The target is catalase.

Target sequence: MHPWKHFCTITRHRHQVIRHCRKAGILWQGLRHDLSKYTPTEFIPGARYYIGTRSPNEGERQDKGYSLAWMHHKGRNRHHFEYWTDYVPPTRRMQPVPMPARYVAEMFCDRVAASKIYLGEQYSNDAPLAYFLRGKPGRMIHPDTSDQLERLLTILAQEGEDAAFSAVRQMVKKAKQGKEPGRHE

Starting binder: GEEERLQAFLGFVRSQIESLVSQFKNGKITKDQVAERASLVFMMAYMFVPSIKLDEDTDELLDYLQEIVG

Predicted starting complex, target first:
Amino acid sequence: MHPWKHFCTITRHRHQVIRHCRKAGILWQGLRHDLSKYTPTEFIPGARYYIGTRSPNEGERQDKGYSLAWMHHKGRNRHHFEYWTDYVPPTRRMQPVPMPARYVAEMFCDRVAASKIYLGEQYSNDAPLAYFLRGKPGRMIHPDTSDQLERLLTILAQEGEDAAFSAVRQMVKKAKQGKEPGRHE
Amino acid sequence: GEEERLQAFLGFVRSQIESLVSQFKNGKITKDQVAERASLVFMMAYMFVPSIKLDEDTDELLDYLQEIVG
């Protein structure tokens, strides 16, 4: 059991996500990002199955057949596309639904942070896109959400961080303007 | 009871964020220091009150914080 190492790992990840979310204009989402990892339900398995080279959820899955910590996490953290599923009338099966723009933004910030931490000095701005594309076939994600994320990751790869975070900021701002109550011309 | 304790703790969280806003506006801390210190406030909130839910007033304060540090 490694509670101190697990704490440091999740806190370092959160701080990187928060820095990205500030640049993307969604600071409050960054401050709330992954807070459920500090609850006993997620923290105790995280410390118990901590290895340092992979998610503790994988260790829990190998031990118990599934990860209750992951189930708890994805139900409380809307920046995971797995949260955005529902039964749809034509099929009556769980189907992906579109993520709101602010959560696509947080998912972008999270994925870039994870890439930086995993790769360290080997990180380059094209790494998050490359990783996204490797996992794209068969992913249970709504096509609109997938396209939005891929577009942002492509801007990061081709134009750099400033351009990418500006694009994220504009995406969120545009979505808010389209939903403003009482807006008149 | 439990509800009063949650409301008092949420009030403490708001007070800490308001203090960070004041310190930033007075030039005492940087944008990154605001974010890092606010992160510690929310980490403590969830460690002590795992069921805590942020209210609309706290969300509005955080939107204001984003505007000034953005």
């Amino acid at each position: 059991m490694h509670p101190w190492k697990h704490f440091c790992t999740i806190t370092r990840h959160r701080h990187q996500v928060i820095r990205h979310c500030r640049k993307a204009g969604i600071l409050w989402q960054g401050l709330r990002h992954d807070l459920s990892k500090y609850t006993p339900t997620e923290f105790i398995p995280g410390a118990r199955y901590y290895i340092g080279t992979r998610s503790p959820n994988e260790g829990e899955r190998q031990d118990k057949g599934y990860s209750l910590a992951w189930m708890h996490h994805k139900g409380r953290n809307r920046h995971h596309f797995e949260y955005w599923t529902d039964y749809v009338p034509p099929t009556r099966r769980m189907q992906p639904v579109p993520m709101p723009a602010r959560y696509v933004a947080e998912m972008f910030c999270d994925r870039v942070a994870a890439s930086k931490i995993y790769l360290g000095e080997q990180y380059s701005n094209d790494a998050p896109l490359a990783y996204f594309l490797r996992g794209k076939p068969g992913r249970m994600i709504h096509p609109d959400t997938s396209d939005q994320l891929e577009r942002l990751l492509t801007i990061l790869a081709q134009e750099g961080e400033d351009a990418a975070f500006s694009a994220v900021r504009q995406m969120v701002k545009k979505a808010k303007q389209g939903k403003e109550p009482g807006r008149h011309e | 009871g439990e509800e009063e304790r949650l409301q008092a703790f949420l009030g403490f969280v708001r007070s800490q964020i308001e203090s960070l806003v004041s310190q930033f506006k007075n030039g005492k801390i940087t944008k990154d220091q605001v974010a890092e210190r606010a992160s510690l406030v929310f980490m403590m909130a969830y460690m002590f009150v795992p069921s805590i839910k942020l209210d609309e007033d706290t969300d509005e304060l955080l939107d204001y914080l984003q505007e000034i540090v953005g």

All structures and binding effects described here are inferred by computation, not observed in experiments.

Problem: The starting binder is the first reference. Its Ser39 hydrogen-bonds to target Arg14 and His15, and its Gly70 grazes target Arg169. What does Ser39→Asp/Gly70→Asp do?

Solution: The variant ranks worse and is dropped. No reliable pose emerges, so contacts cannot explain why acids near these arginines do not help.

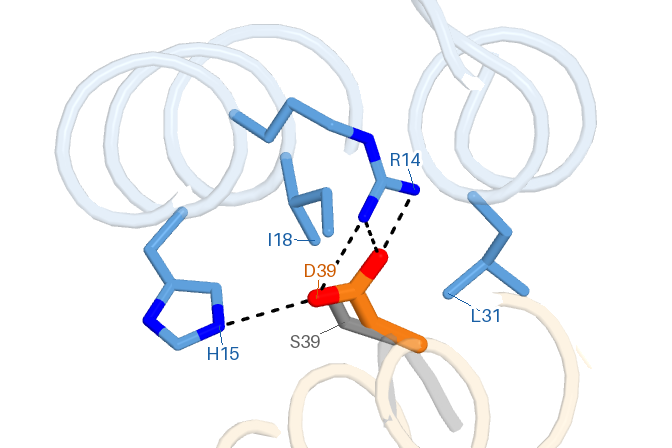
Ser39→Asp (old side chain gray, new orange) with target Arg14, His15, Ile18 and Leu31 (blue). These views use one predicted model apiece and draw its polar contacts as dashes; the text goes by what most predictions agree on, which may be fewer bonds.

Problem: What follows from Lys31→Gln/Ala35→Trp/Asp59→Gln? Binder Lys31 lies against the similarly charged target Arg22, Ala35 skims target Ile18, Leu27 and Leu31, and Asp59 has no lasting partner.

Solution: A predicted gain makes this the reference. Gln31 hydrogen-bonds to target Arg22, Trp35 rests on target Arg22, Leu27 and Leu31, and Gln59 meets target Trp28. Added packing and less repulsion may outweigh lost contacts, including binder Ser39's bond to target Arg14.

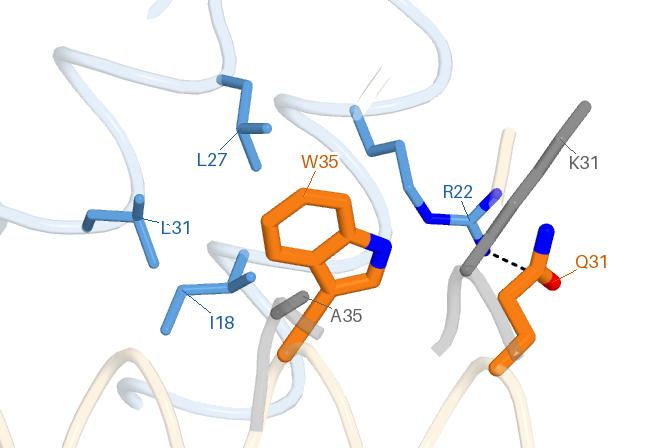
Ala35→Trp and Lys31→Gln with target Ile18, Arg22, Leu27 and Leu31.

Problem: Binder Gln31 and Trp35 hold the contacts just described. How does Gln31→Lys/Trp35→Val compare?

Solution: Predicted binding is improved, and both changes are kept. Val35 packs against target Ile18, while binder Ser39 regains target Arg14 and binder Ala38 regains target Leu31. The charge repulsion returns, so the benefit plausibly comes from compact valine letting the helix settle.

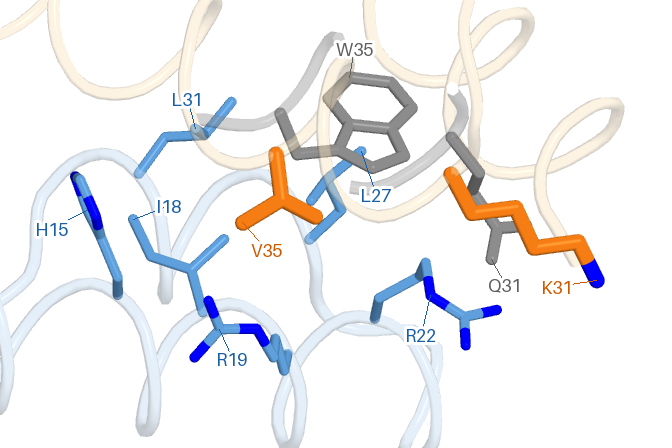
Trp35→Val and Gln31→Lys with target Ile18, Arg22, Leu27 and Leu31.

Problem: Binder Glu36 touches target His15 and forms a salt bridge with target Arg19; binder Tyr46 covers target Leu35, Ser36 and Thr39. What about Glu36→Asp/Tyr46→Thr?

Solution: Computed binding goes down, and the reference stands. Asp36 keeps only the salt bridge, and Thr46 contacts target Tyr38 instead. The shorter side chains probably cover too little surface.

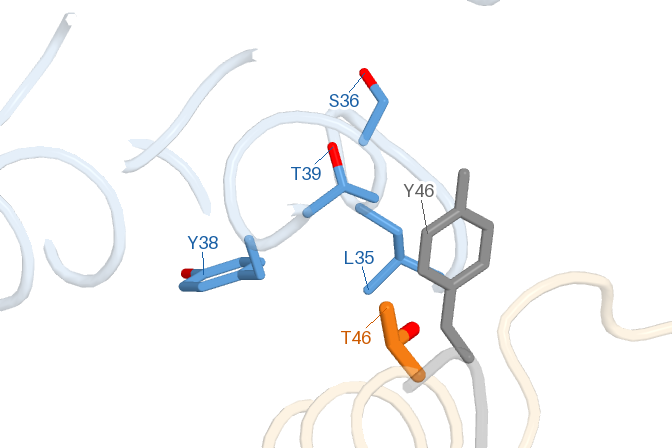
Tyr46→Thr with target Leu35, Ser36, Tyr38 and Thr39.

Problem: Binder Tyr46 covers the same patch, and binder Leu54 leans on target Trp28. What is the effect of Tyr46→Glu/Leu54→Met?

Solution: The pair ranks worse and is discarded. Glu46 retains only target Leu35, and Met54 just brushes target Arg32. A charged group is likely a poor substitute for a ring beside leucine, though losing the tryptophan contact may also matter.

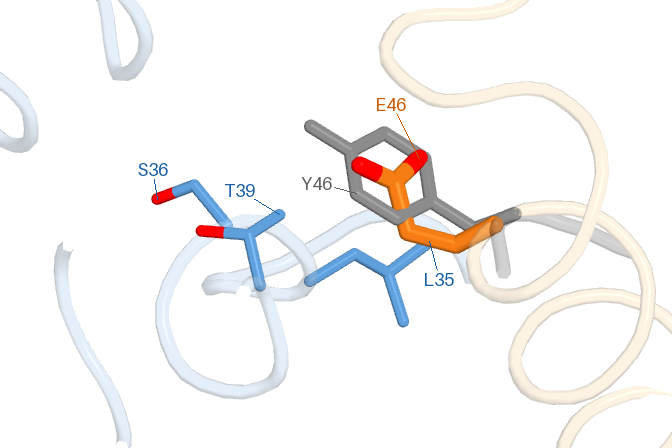
Tyr46→Glu with target Leu35, Ser36 and Thr39.

Problem: Binder Met43 sits against target Phe7 and Tyr38, and binder Glu36 against target His15 and Arg19. How does Glu36→Asn/Met43→Gln fare?

Solution: There is a large predicted loss, so neither is kept. Neutral Asn36 gives up the salt bridge, and Gln43 loses target Phe7, perhaps because an amide suits aromatic rings less well than methionine does.

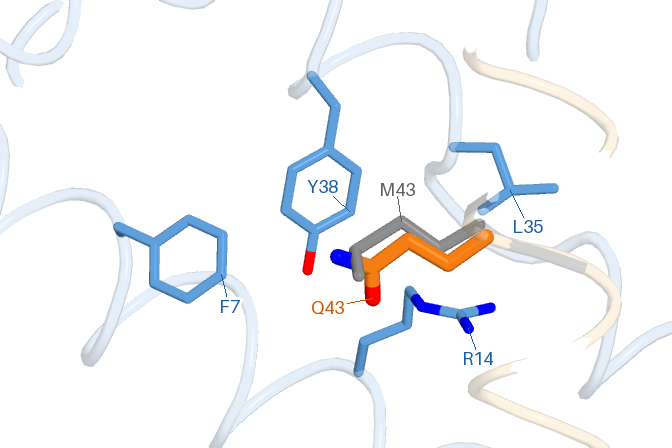
Met43→Gln with target Phe7, Arg14, Leu35 and Tyr38.

Problem: Consider Lys31→Arg/Leu62→Ile. Binder Lys31 is near target Arg22, and binder Leu62 rests on target Trp28. Which way does the ranking move?

Solution: It ranks worse, leaving the reference in place. Ile62 keeps the same partner, while Arg31 now presses against target Arg22. Closer like charges, or isoleucine's lower preference for helices, could be responsible.

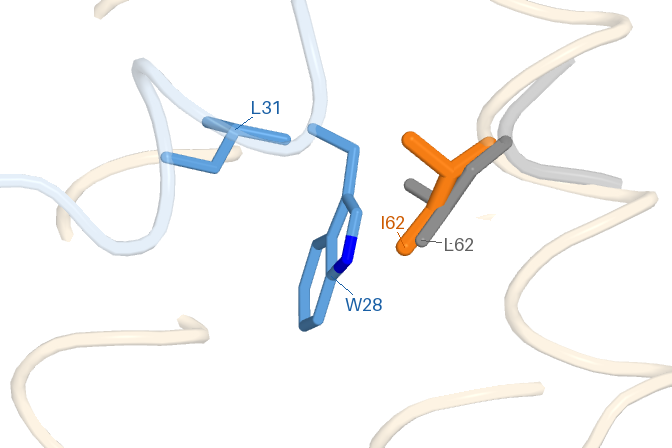
Leu62→Ile with target Trp28 and Leu31.

Problem: Binder Phe42 contacts target Trp28 and Leu31, Tyr46 covers target Leu35, Ser36 and Thr39, and Val69 packs and makes a backbone hydrogen bond with target Arg22. What does Phe42→Ile/Tyr46→Met/Val69→Ala bring?

Solution: Predicted binding is sharply reduced, and the variant is dropped. The binder shifts: Ile42 and Ala69 keep their partners, but Met46 moves to target Leu31 and Arg32. Removing two rings may weaken the hydrophobic fit.

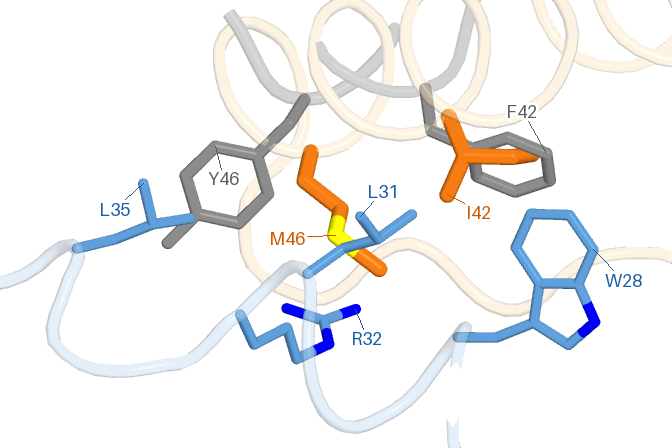
Tyr46→Met and Phe42→Ile with target Trp28, Leu31, Arg32 and Leu35, the old binder overlaid on the new pose.

Problem: Binder Val35 touches target Ile18, and binder Ser39 hydrogen-bonds to target Arg14 and His15. What happens with Val35→Tyr/Ser39→Phe?

Solution: This ranks far worse, gives no dependable pose and is set aside. Position 35 accepted tryptophan earlier, so suspicion falls more on Phe39, which is bulky and lacks serine's hydroxyl.

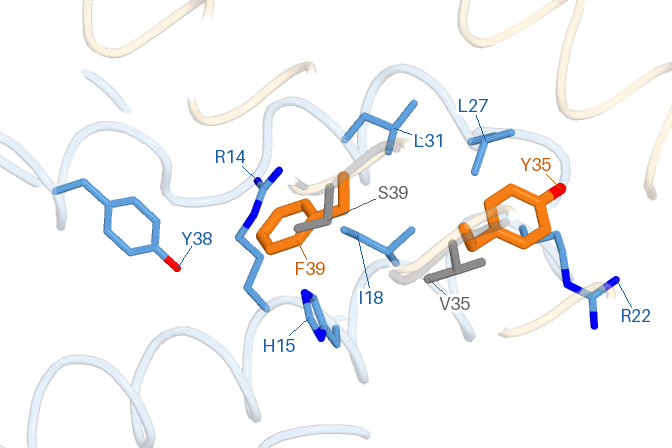
Ser39→Phe and Val35→Tyr overlaid on the reference pose, with target Arg14, His15, Ile18 and Leu31.

Problem: Binder Asp32 forms a salt bridge with target Arg19, and binder Gln59 grazes target Trp28. How does Asp32→Leu/Gln59→Leu do?

Solution: Computed binding drops steeply, and the reference stays. The model cannot place this variant with confidence. Leucine cannot pair with arginine's charge, which offers one possible cause.

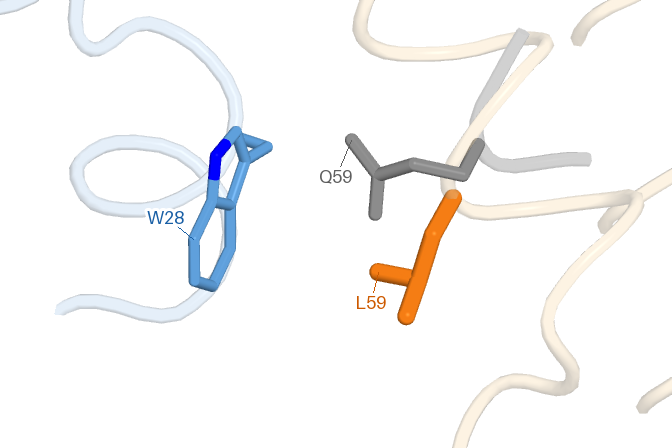
Gln59→Leu with target Trp28.

Problem: Binder Met43 contacts target Phe7 and Tyr38. Binder Gln66 hydrogen-bonds to the backbone of target Arg22, Ile26 and Leu27, and packs against target Gly25 and Leu27. What comes of Met43→Arg/Gln66→Lys?

Solution: The predicted loss is large, with no clear pose, and both changes are discarded. Arg43 may bring an unwelcome charge into an aromatic patch near target Arg14, although Lys66 could contribute.

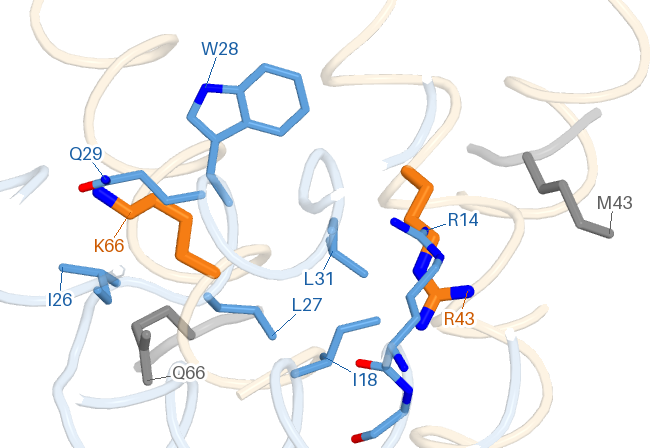
Gln66→Lys and Met43→Arg overlaid on the reference pose, with target Arg14, Ile26, Leu27 and Trp28.

Problem: Binder Pro50, in a loop, has no consistent target contact, and binder Gln66 makes those same backbone bonds. What does Pro50→Asp/Gln66→Arg do?

Solution: It ranks better and becomes the reference. The binder repositions, bringing Arg66 onto target Trp28, Val35 onto target Leu27 and Trp28, and Asp32 to target Arg22. Asp50 has no stable partner. Arginine's affinity for aromatic faces may favor this modelled arrangement, but neither change is tested alone.

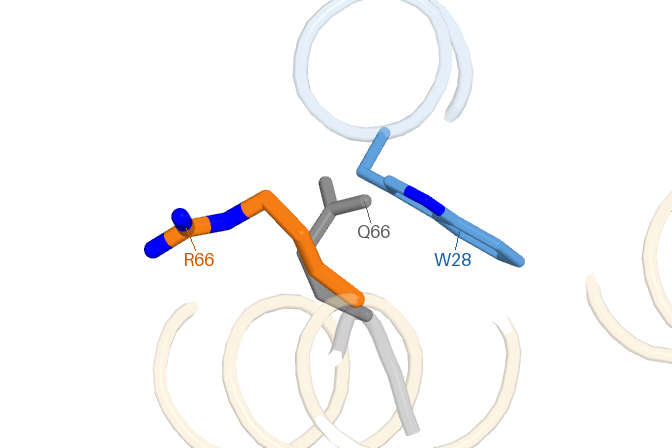
Gln66→Arg with target Trp28, the old binder overlaid on the new pose.

Problem: Binder Asp32 pairs with target Arg22, while binder Leu65 packs against target Trp28 and binder Val34 brushes it. What about Asp32→Tyr/Val34→Thr/Leu65→Trp?

Solution: Predicted binding falls a long way, and the reference is retained. With no trustworthy pose, a lost salt bridge and crowding by Trp65 remain only candidate explanations.

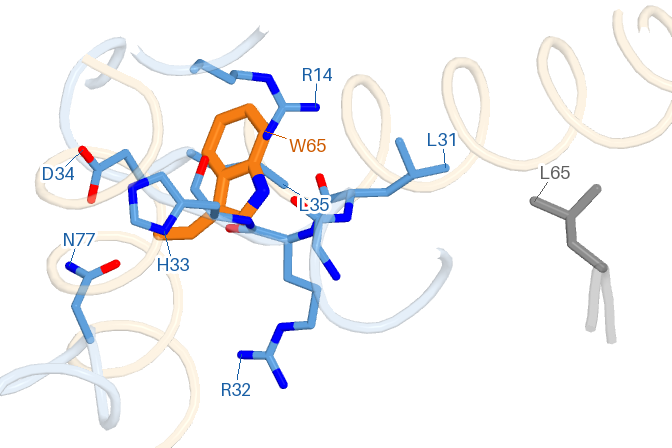
Leu65→Trp overlaid on the reference pose, with target Leu31, Arg32, His33 and Leu35.

Problem: Binder Leu65 rests on target Trp28, and binder Ile68 has no regular target contact. How does Leu65→Met/Ile68→Glu compare?

Solution: Computed binding goes up, and this is the new reference. Met65 stays on target Trp28, and Glu68 remains unengaged. Farther away, target Arg76 gains a salt bridge with binder Asp50, a backbone hydrogen bond with binder Ser51 and packing with binder Asp55. Flexible methionine may allow this adjustment, but the local contacts do not explain it.

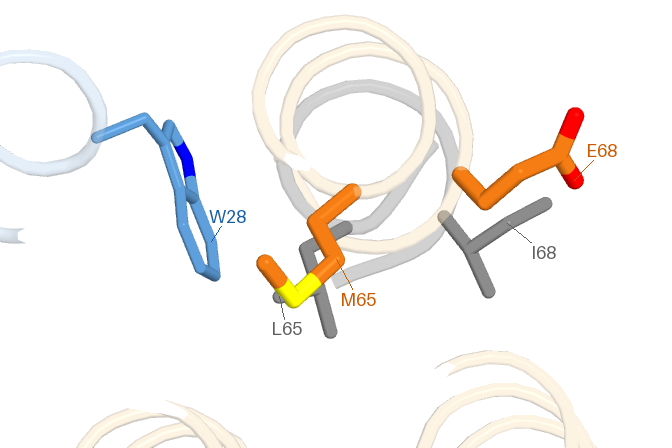
Leu65→Met and Ile68→Glu with target Trp28.

Problem: Binder Arg66 and Val69 both lie against target Trp28. What is the result of Arg66→Tyr/Val69→Leu?

Solution: The variant ranks far worse and is not kept. No convincing pose is found; the altered shapes may fit poorly around the tryptophan.

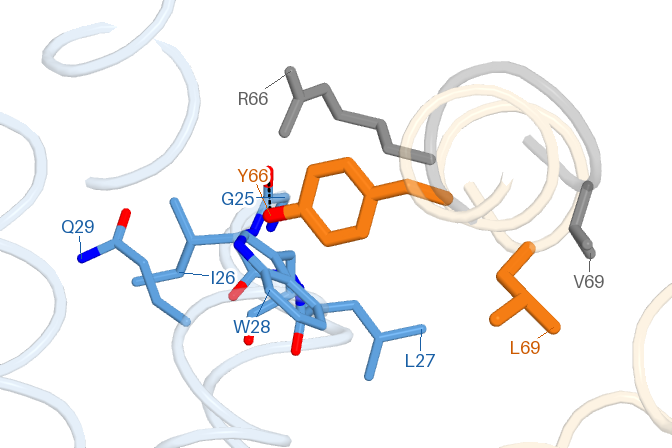
Arg66→Tyr and Val69→Leu with target Gly25, Ile26, Leu27, Trp28 and Gln29.

The best design comes from step 14. It ranks far better than the start, has a confidently predicted interface, and carries Ala35→Val/Pro50→Asp/Asp59→Gln/Leu65→Met/Gln66→Arg/Ile68→Glu.

Final binder: GEEERLQAFLGFVRSQIESLVSQFKNGKITKDQVVERASLVFMMAYMFVDSIKLDEDTQELLDYMREEVG

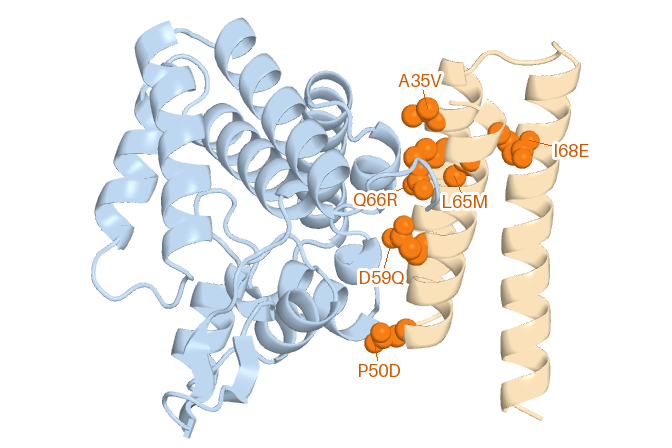
The final complex, with catalase pale blue, the binder pale orange and side chains that differ from the start as orange spheres.

The predictions favor a hydrophobic center on the binder's second helix: compact Val35 against target Leu27, Trp28 and Leu31, aromatic Phe42 and Tyr46 over target Leu35, and Met43 and Met47 against target Phe7 and Tyr38. From the third helix, Met65, Arg66 and Val69 surround target Trp28, while Leu62 meets target Leu31 and Arg32.

Around this center, they favor acidic or polar partners for the target's arginines: binder Asp32 for Arg22, small Ser39 for Arg14, Asp50 and Asp55 for Arg76, and Asp55 and Gln59 for Arg32.

They disfavor variants that remove the binder's acid at 32, replace Ser39 or Tyr46, put a polar or charged residue at 43, or add rings at 65 or 66. Because changes always came in groups, these preferences are inferences about each position.